Substitutions in a minibinder against a bacterial ArsR family regulator

Our target was a bacterial DNA-binding transcriptional regulator of the ArsR family: MAAEPDTCDLLCLDVPKAERVRASMPSVEELERRAAAAKALGDPTRLGLAVALGEAGTACVCDLAWIAGRSERLVSHHARQLKAAGVARSRREGKMVMYELTEHGAALLATVLGHRDEAVR

We began with this 94-residue minibinder: GSSELAGLSPEYVEMLKRMVAVFLVPPEKIEQADEFAEKNPEDVLEGMEIIEEYAGGNAEKALEALLSEAKEELDEEEYEEKKERITEIYEEYQ

Backbone model:
């Protein structure tokens, strides 16, 4: 019971499988980019903003702040984080900066929300 | 708790709270930043945690991070006004 053998401490490595997997691993740079995108949605404020962008199509920071019930400065910070991570993009329209989800951001958001499993009528 | 603010000196936390509140308020309410912090504790706390991620408890780094954010977000007139007030607060705690 308590003193069971040390066979649990042995490395159970299947070398051929491990080598195949290692050879197919993404680069460190690619992992960093994809991890940044996931991390961008790993914050409740940013996740809520991404949902709002998905529903609105495009929105300025003032619209997003109104929707979220949060200060514009805080929302602006988070919107820039979504942009930096490739989840959103922006363009300037006059004095306003308009945000929208990227195609990648929309797909990632849908996965996080579980929408792919809601294809039932 | 396990927040990024846990274990930091009360004076540093008070300084950071006041500085972040100045940044977050509408420009016409700079004189009411402390009142804003009382009415919007979630926003101010989140702002403090964002800055603390860069500052690591260091007051000079907190000032630098907040002014960098303000420069990015604010037009020149609002930036200068808030920079002046934020810097005054920073200096009160030195």
């Amino acid at each position: 019971m308590a003193a069971e053998p040390d066979t649990c401490d042995l490395l159970c490595l299947d070398v051929p499988k491990a080598e195949r997997v290692r050879a197919s691993m993404p680069s460190v740079e690619e992992l960093e980019r994809r991890a940044a995108a996931a991390k961008a949605l790993g914050d409740p404020t940013r996740l809520g903003l991404a949902v709002a962008l998905g529903e609105a199509g495009t929105a300025c920071v003032c619209d997003l702040a109104w929707i979220a019930g949060r200060s514009e400065r805080l929302v602006s910070h988070h919107a820039r984080q979504l942009k930096a991570a490739g989840v959103a993009r922006s363009r300037r329209e006059g004095k306003m900066v308009m945000y929208e989800l990227t195609e990648h951001g929309a797909a990632l958001l849908a996965t996080v929300l579980g929408h792919r499993d809601e294809a039932v009528r | 708790g396990s927040s990024e603010l846990a274990g930091l000196s009360p004076e540093y936390v008070e300084m950071l709270k006041r500085m972040v509140a100045v940044f977050l308020v509408p420009p016409e309410k700079i004189e009411q930043a402390d009142e804003f912090a009382e009415k919007n504790p979630e926003d101010v706390l989140e702002g403090m945690e964002i800055i603390e991620e860069y500052a690591g408890g260091n007051a000079e780094k907190a000032l630098e991070a907040l002014l960098s954010e303000a420069k990015e977000e604010l037009d020149e007139e609002e930036y200068e006004e808030k920079k002046e007030r934020i810097t005054e607060i920073y200096e009160e705690y030195q």

The site centred on a helical stretch of the target carrying Arg73, Leu74, Ser76, His77, His78 and Arg80, with Thr45 and the loop residues Asp43, Arg70 and Ser71 nearby. All structures, and all gains or losses in binding, were computed rather than measured. Each round altered the baseline, meaning the best design so far.

We first tried Glu69→Lys, in binder helix 4. The glutamate had rested against target His77, hydrogen-bonded to it and formed a salt bridge with target Arg80. Predicted binding dropped sharply, so the baseline stayed. The variant could not be placed reliably, but a positive charge facing Arg80 probably turned attraction into repulsion.

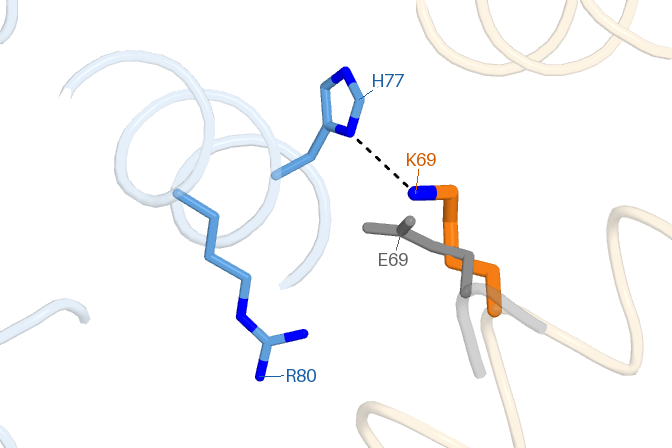
Glu69→Lys near target His77 and Arg80, with the old side chain gray, the new one orange and target residues blue. The close-ups each come from a single predicted structure, whose polar contacts are dashed; some don't hold up in repeat predictions, and the text doesn't count them.

Ala65→Phe changed a helix 4 residue with no lasting target contact. What happened to modelled binding was that it stayed about level, and we kept alanine. Phenylalanine found no steady partner either, while binder Glu69 stopped packing against target His77.

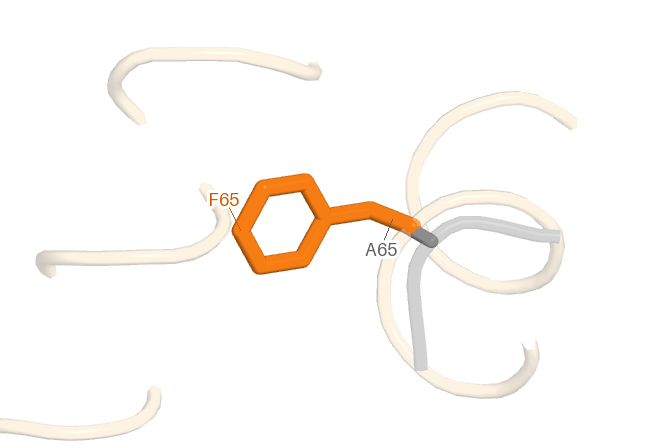
Ala65→Phe, with no target residue close enough to draw.

Ile50→Met replaced a helix 3 side chain that lay against target His77. Compared with the baseline, the prediction was worse, and isoleucine stayed. No dependable arrangement emerged; perhaps flexible methionine supported the histidine ring less well than branched isoleucine.

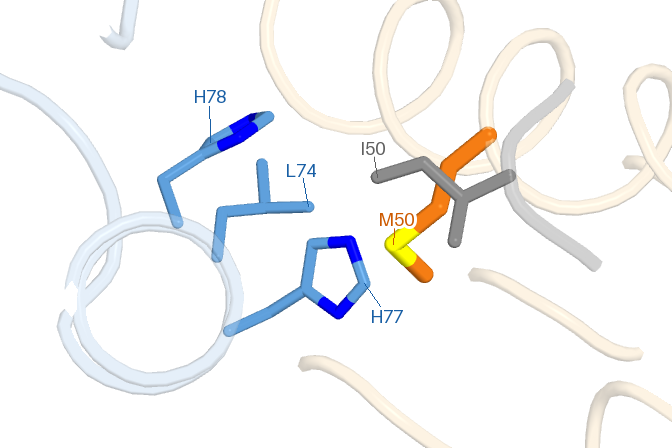
Ile50→Met beside target Leu74, His77 and His78.

Glu78→Arg reversed a charge in helix 5 that had paired with target Arg73. Applied to the baseline, it was roughly neutral for predicted binding and was not kept. The arginine made no steady target contact, suggesting that the lost salt bridge had contributed little.

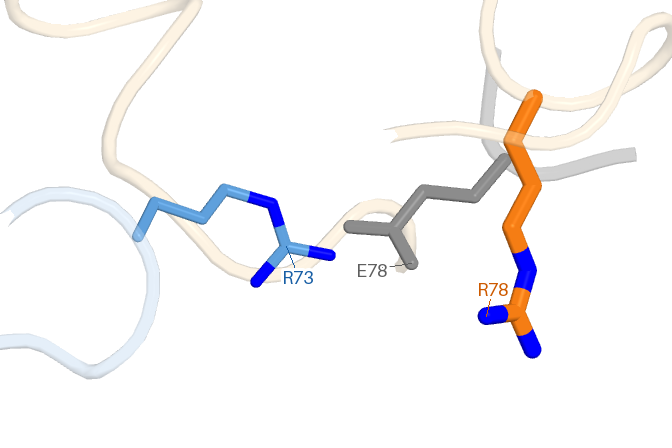
Glu78→Arg with target Arg73.

Glu78→His replaced the same salt-bridging glutamate. Here the computed verdict was neutral, leaving the baseline in place. Histidine held no target contact. Binder Glu73 shifted its packing from target Arg80 to Arg73, and binder Glu69 lost its packing on target His77. Again, the bridge from position 78 seemed dispensable.

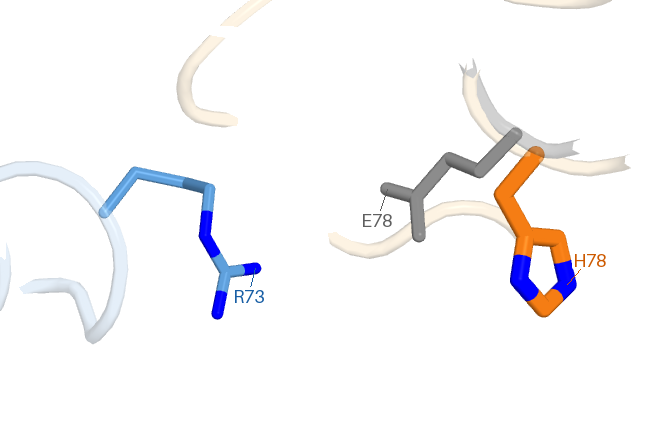
Glu78→His with target Arg73.

Phe23→Gln, in helix 1, removed a ring that had leaned on target Arg73. The variant underperformed the baseline in the prediction and was set aside. Its placement was uncertain, but an aromatic face can pack favorably against arginine, and glutamine probably made a poor substitute.

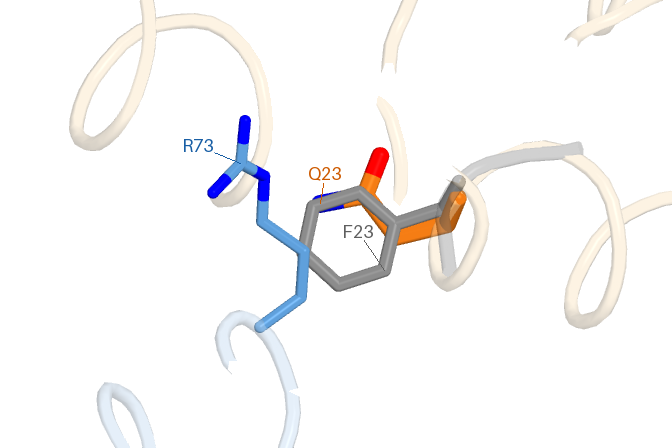
Phe23→Gln laid onto the earlier design's pose, near target Arg73.

Next we tried Phe23→Asp + Leu24→Gln, at neighbours that had touched target Arg73 and Leu74, respectively. Modelled binding fell steeply, and neither was kept. No trustworthy complex emerged. Losing adjacent hydrophobic contacts was a plausible cause, though we could not divide the cost between them.

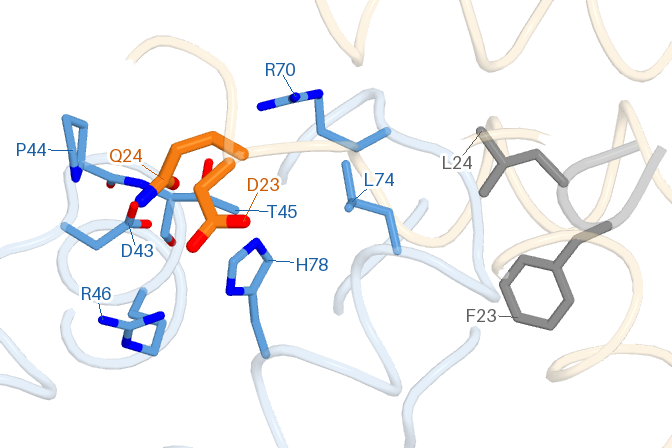
Phe23→Asp + Leu24→Gln laid onto the earlier design's pose, with target residues including Thr45, Arg70, Leu74 and His78.

Asp43→Glu lengthened an acid in binder helix 3. The aspartate had packed against target Arg70 and Leu74, formed a salt bridge with that arginine and hydrogen-bonded to the backbone of target Ser71. Predicted binding went down, so aspartate remained. The new contacts were uncertain, but with charge preserved, reach and geometry probably mattered.

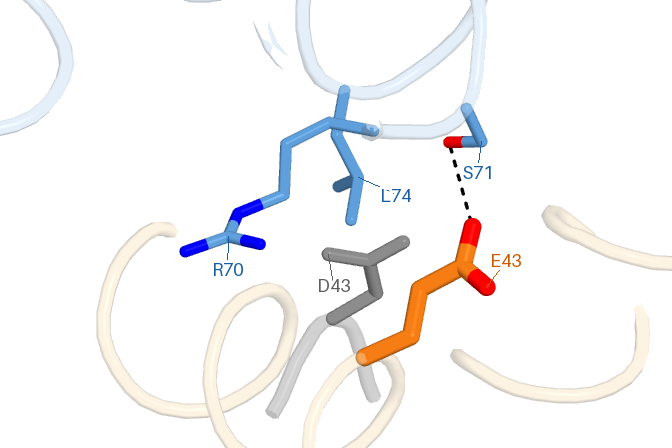
Asp43→Glu among target Arg70, Ser71 and Leu74.

Leu74→Glu changed a binder loop residue that had rested on target Arg73. Against the baseline, the prediction was far better, and this became the new baseline. Glu74 formed a salt bridge with that arginine, while binder Glu78 lost its own, and binder Glu73 moved its packing from target Arg80 to Arg73. The loop was apparently a better place than helix 5 from which to offer a negative charge.

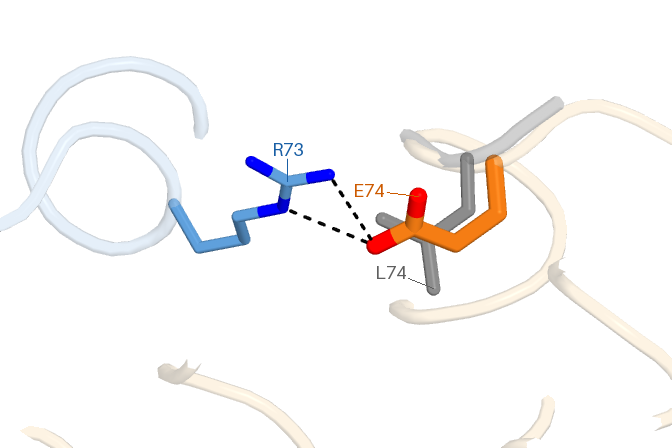
Binder Leu74→Glu beside target Arg73.

Ala65→Phe + Glu73→Asp came together in helix 4. The alanine had no steady partner; the glutamate had packed against target Arg73, hydrogen-bonded to Ser76 and paired with Arg80. Applied to the baseline, the pair favored predicted binding, and both were carried forward. Asp73 kept those interactions, and Phe65 only grazed target His77. A shorter acid might lose less freedom on binding, but the contacts did not explain the gain. Although Phe65 alone had been neutral earlier, neither substitution was tested separately on this baseline.

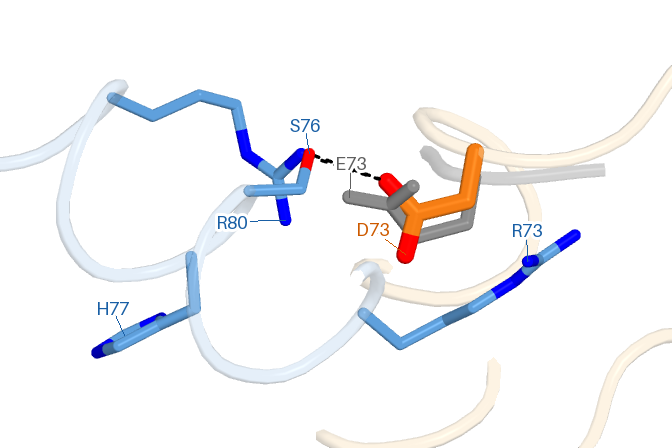
Glu73→Asp with target Arg73, Ser76, His77 and Arg80.

Glu74→Asn replaced the loop acid paired with target Arg73. The computed verdict was strongly unfavorable, and glutamate stayed. Asparagine still hydrogen-bonded to that arginine, but binder Leu24 lost its packing there, as did binder Glu72 on target Arg80. With both leucine and asparagine faring much worse than glutamate, charge was the likely advantage.

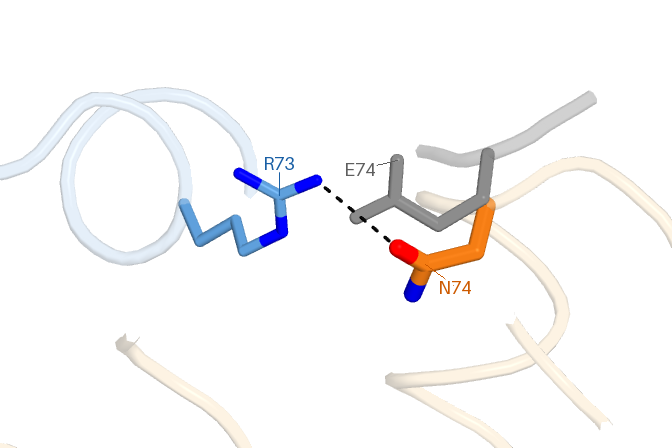
Glu74→Asn beside target Arg73.

Asp43→Met exchanged the binder acid that engaged target Arg70, Ser71 and Leu74. This variant fell far short of the baseline in the prediction and was dropped. It had no reliable docked position. Methionine could not supply the salt bridge, so, taken with the glutamate result, the spot seemed to need both charge and a short side chain.

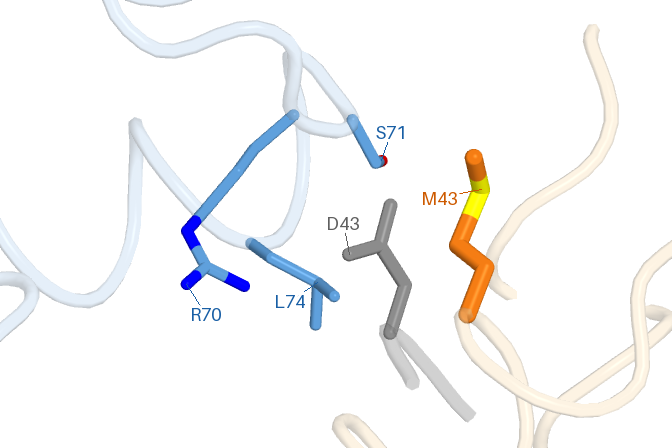
Asp43→Met among target Arg70, Ser71 and Leu74.

We then tried Leu24→Glu, where the leucine by now lay against both target Arg73 and Leu74. Predicted binding dropped heavily, and we kept leucine. The geometry was unresolved, but burying a charge against target Leu74 could have cost more than the nearby arginine repaid.

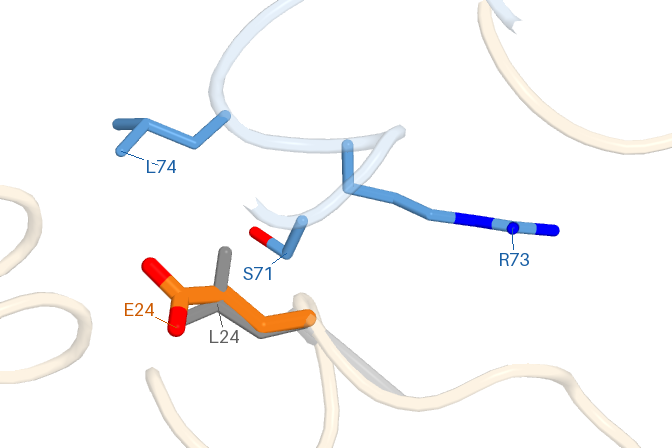
Leu24→Glu laid onto the earlier design's pose, near target Ser71, Arg73 and Leu74.

Phe23→Gln returned on the current baseline, again removing the ring against target Arg73. Modelled binding went down a long way, and phenylalanine stayed. No convincing pose emerged. The salt bridge from binder Glu74 apparently could not stand in for aromatic packing.

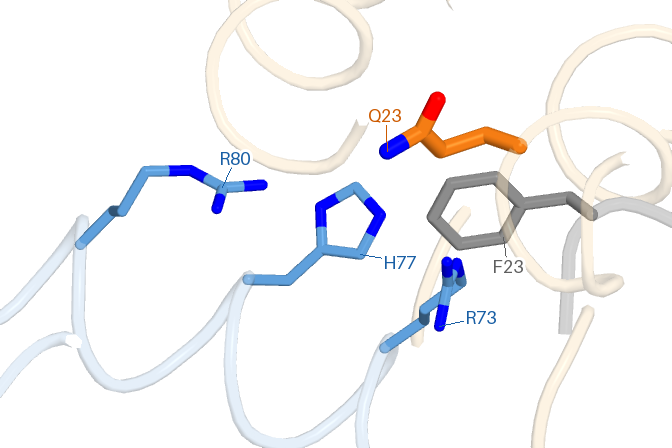
Phe23→Gln with target Arg73, His77 and Arg80.

Leu24→Phe enlarged the side chain touching target Arg73 and Leu74. Relative to the baseline, the prediction was far worse, so it was discarded. Its contacts could not be trusted, but since a hydrophobic ring and an acid had both fared badly, shape probably mattered alongside hydrophobicity.

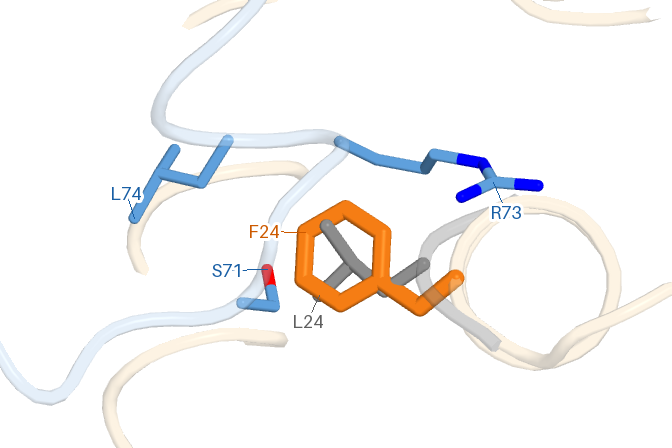
Leu24→Phe near target Ser71, Arg73 and Leu74.

Gly47→Met added a side chain in helix 3, where glycine had made no steady target contact. Applied to the baseline, it favored computed binding and was kept. Methionine only brushed target Leu74, while binder Asp43 gained a further hydrogen bond to target Ser71. Replacing flexible glycine may have steadied the helix carrying that aspartate.

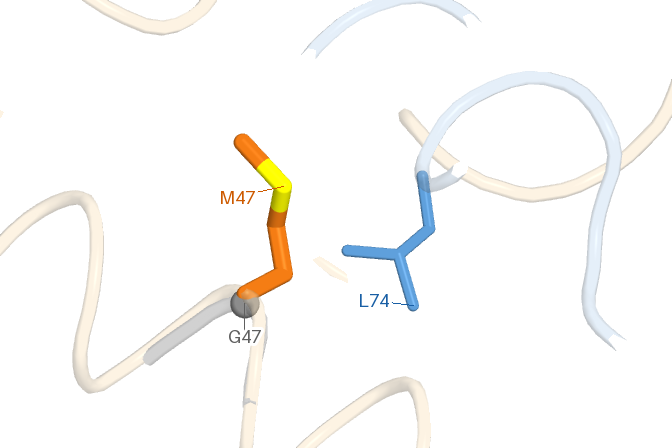
Gly47→Met near target Leu74.

The best design overall carried Gly47→Met + Ala65→Phe + Glu73→Asp + Leu74→Glu. It had a confidently modelled interface and was predicted to bind far better than the start: GSSELAGLSPEYVEMLKRMVAVFLVPPEKIEQADEFAEKNPEDVLEMMEIIEEYAGGNAEKALEFLLSEAKEDEDEEEYEEKKERITEIYEEYQ

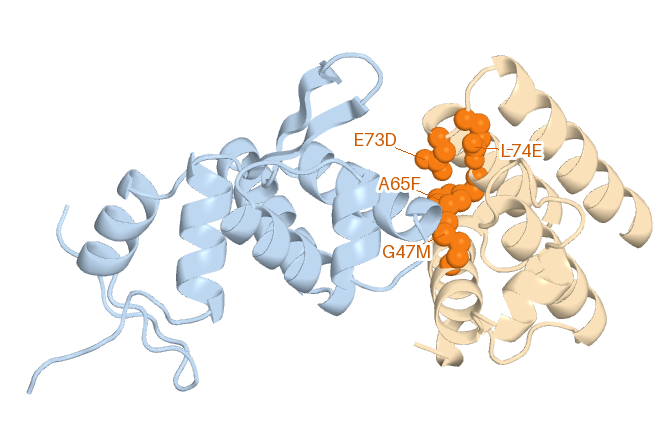
The final complex, with the target pale blue, the binder pale orange and side chains that differ from the start as orange spheres.

So what did this target want? The predictions favored well-placed acids facing its arginines: binder Glu74 at target Arg73, a short Asp43 at target Arg70, and Glu69 at target Arg80 and His77. They also favored fitted hydrophobic packing, with binder Phe23 against target Arg73, Leu24 against target Arg73 and Leu74, and Ile50 against target His77. On the binder, methionine was preferred to glycine at 47, and Asp73 and Phe65 were favored as a pair. Binder Glu46 engaged target Thr45, Arg70, Leu74 and His78, but its importance went untested.

The predictions argued against reversing the binder's charge at 69, removing it at 43 or 74, or making 23 or 24 polar. Even chemically similar replacements at 24, 43 and 50 were costly, whereas position 78 gave up a salt bridge with little predicted effect.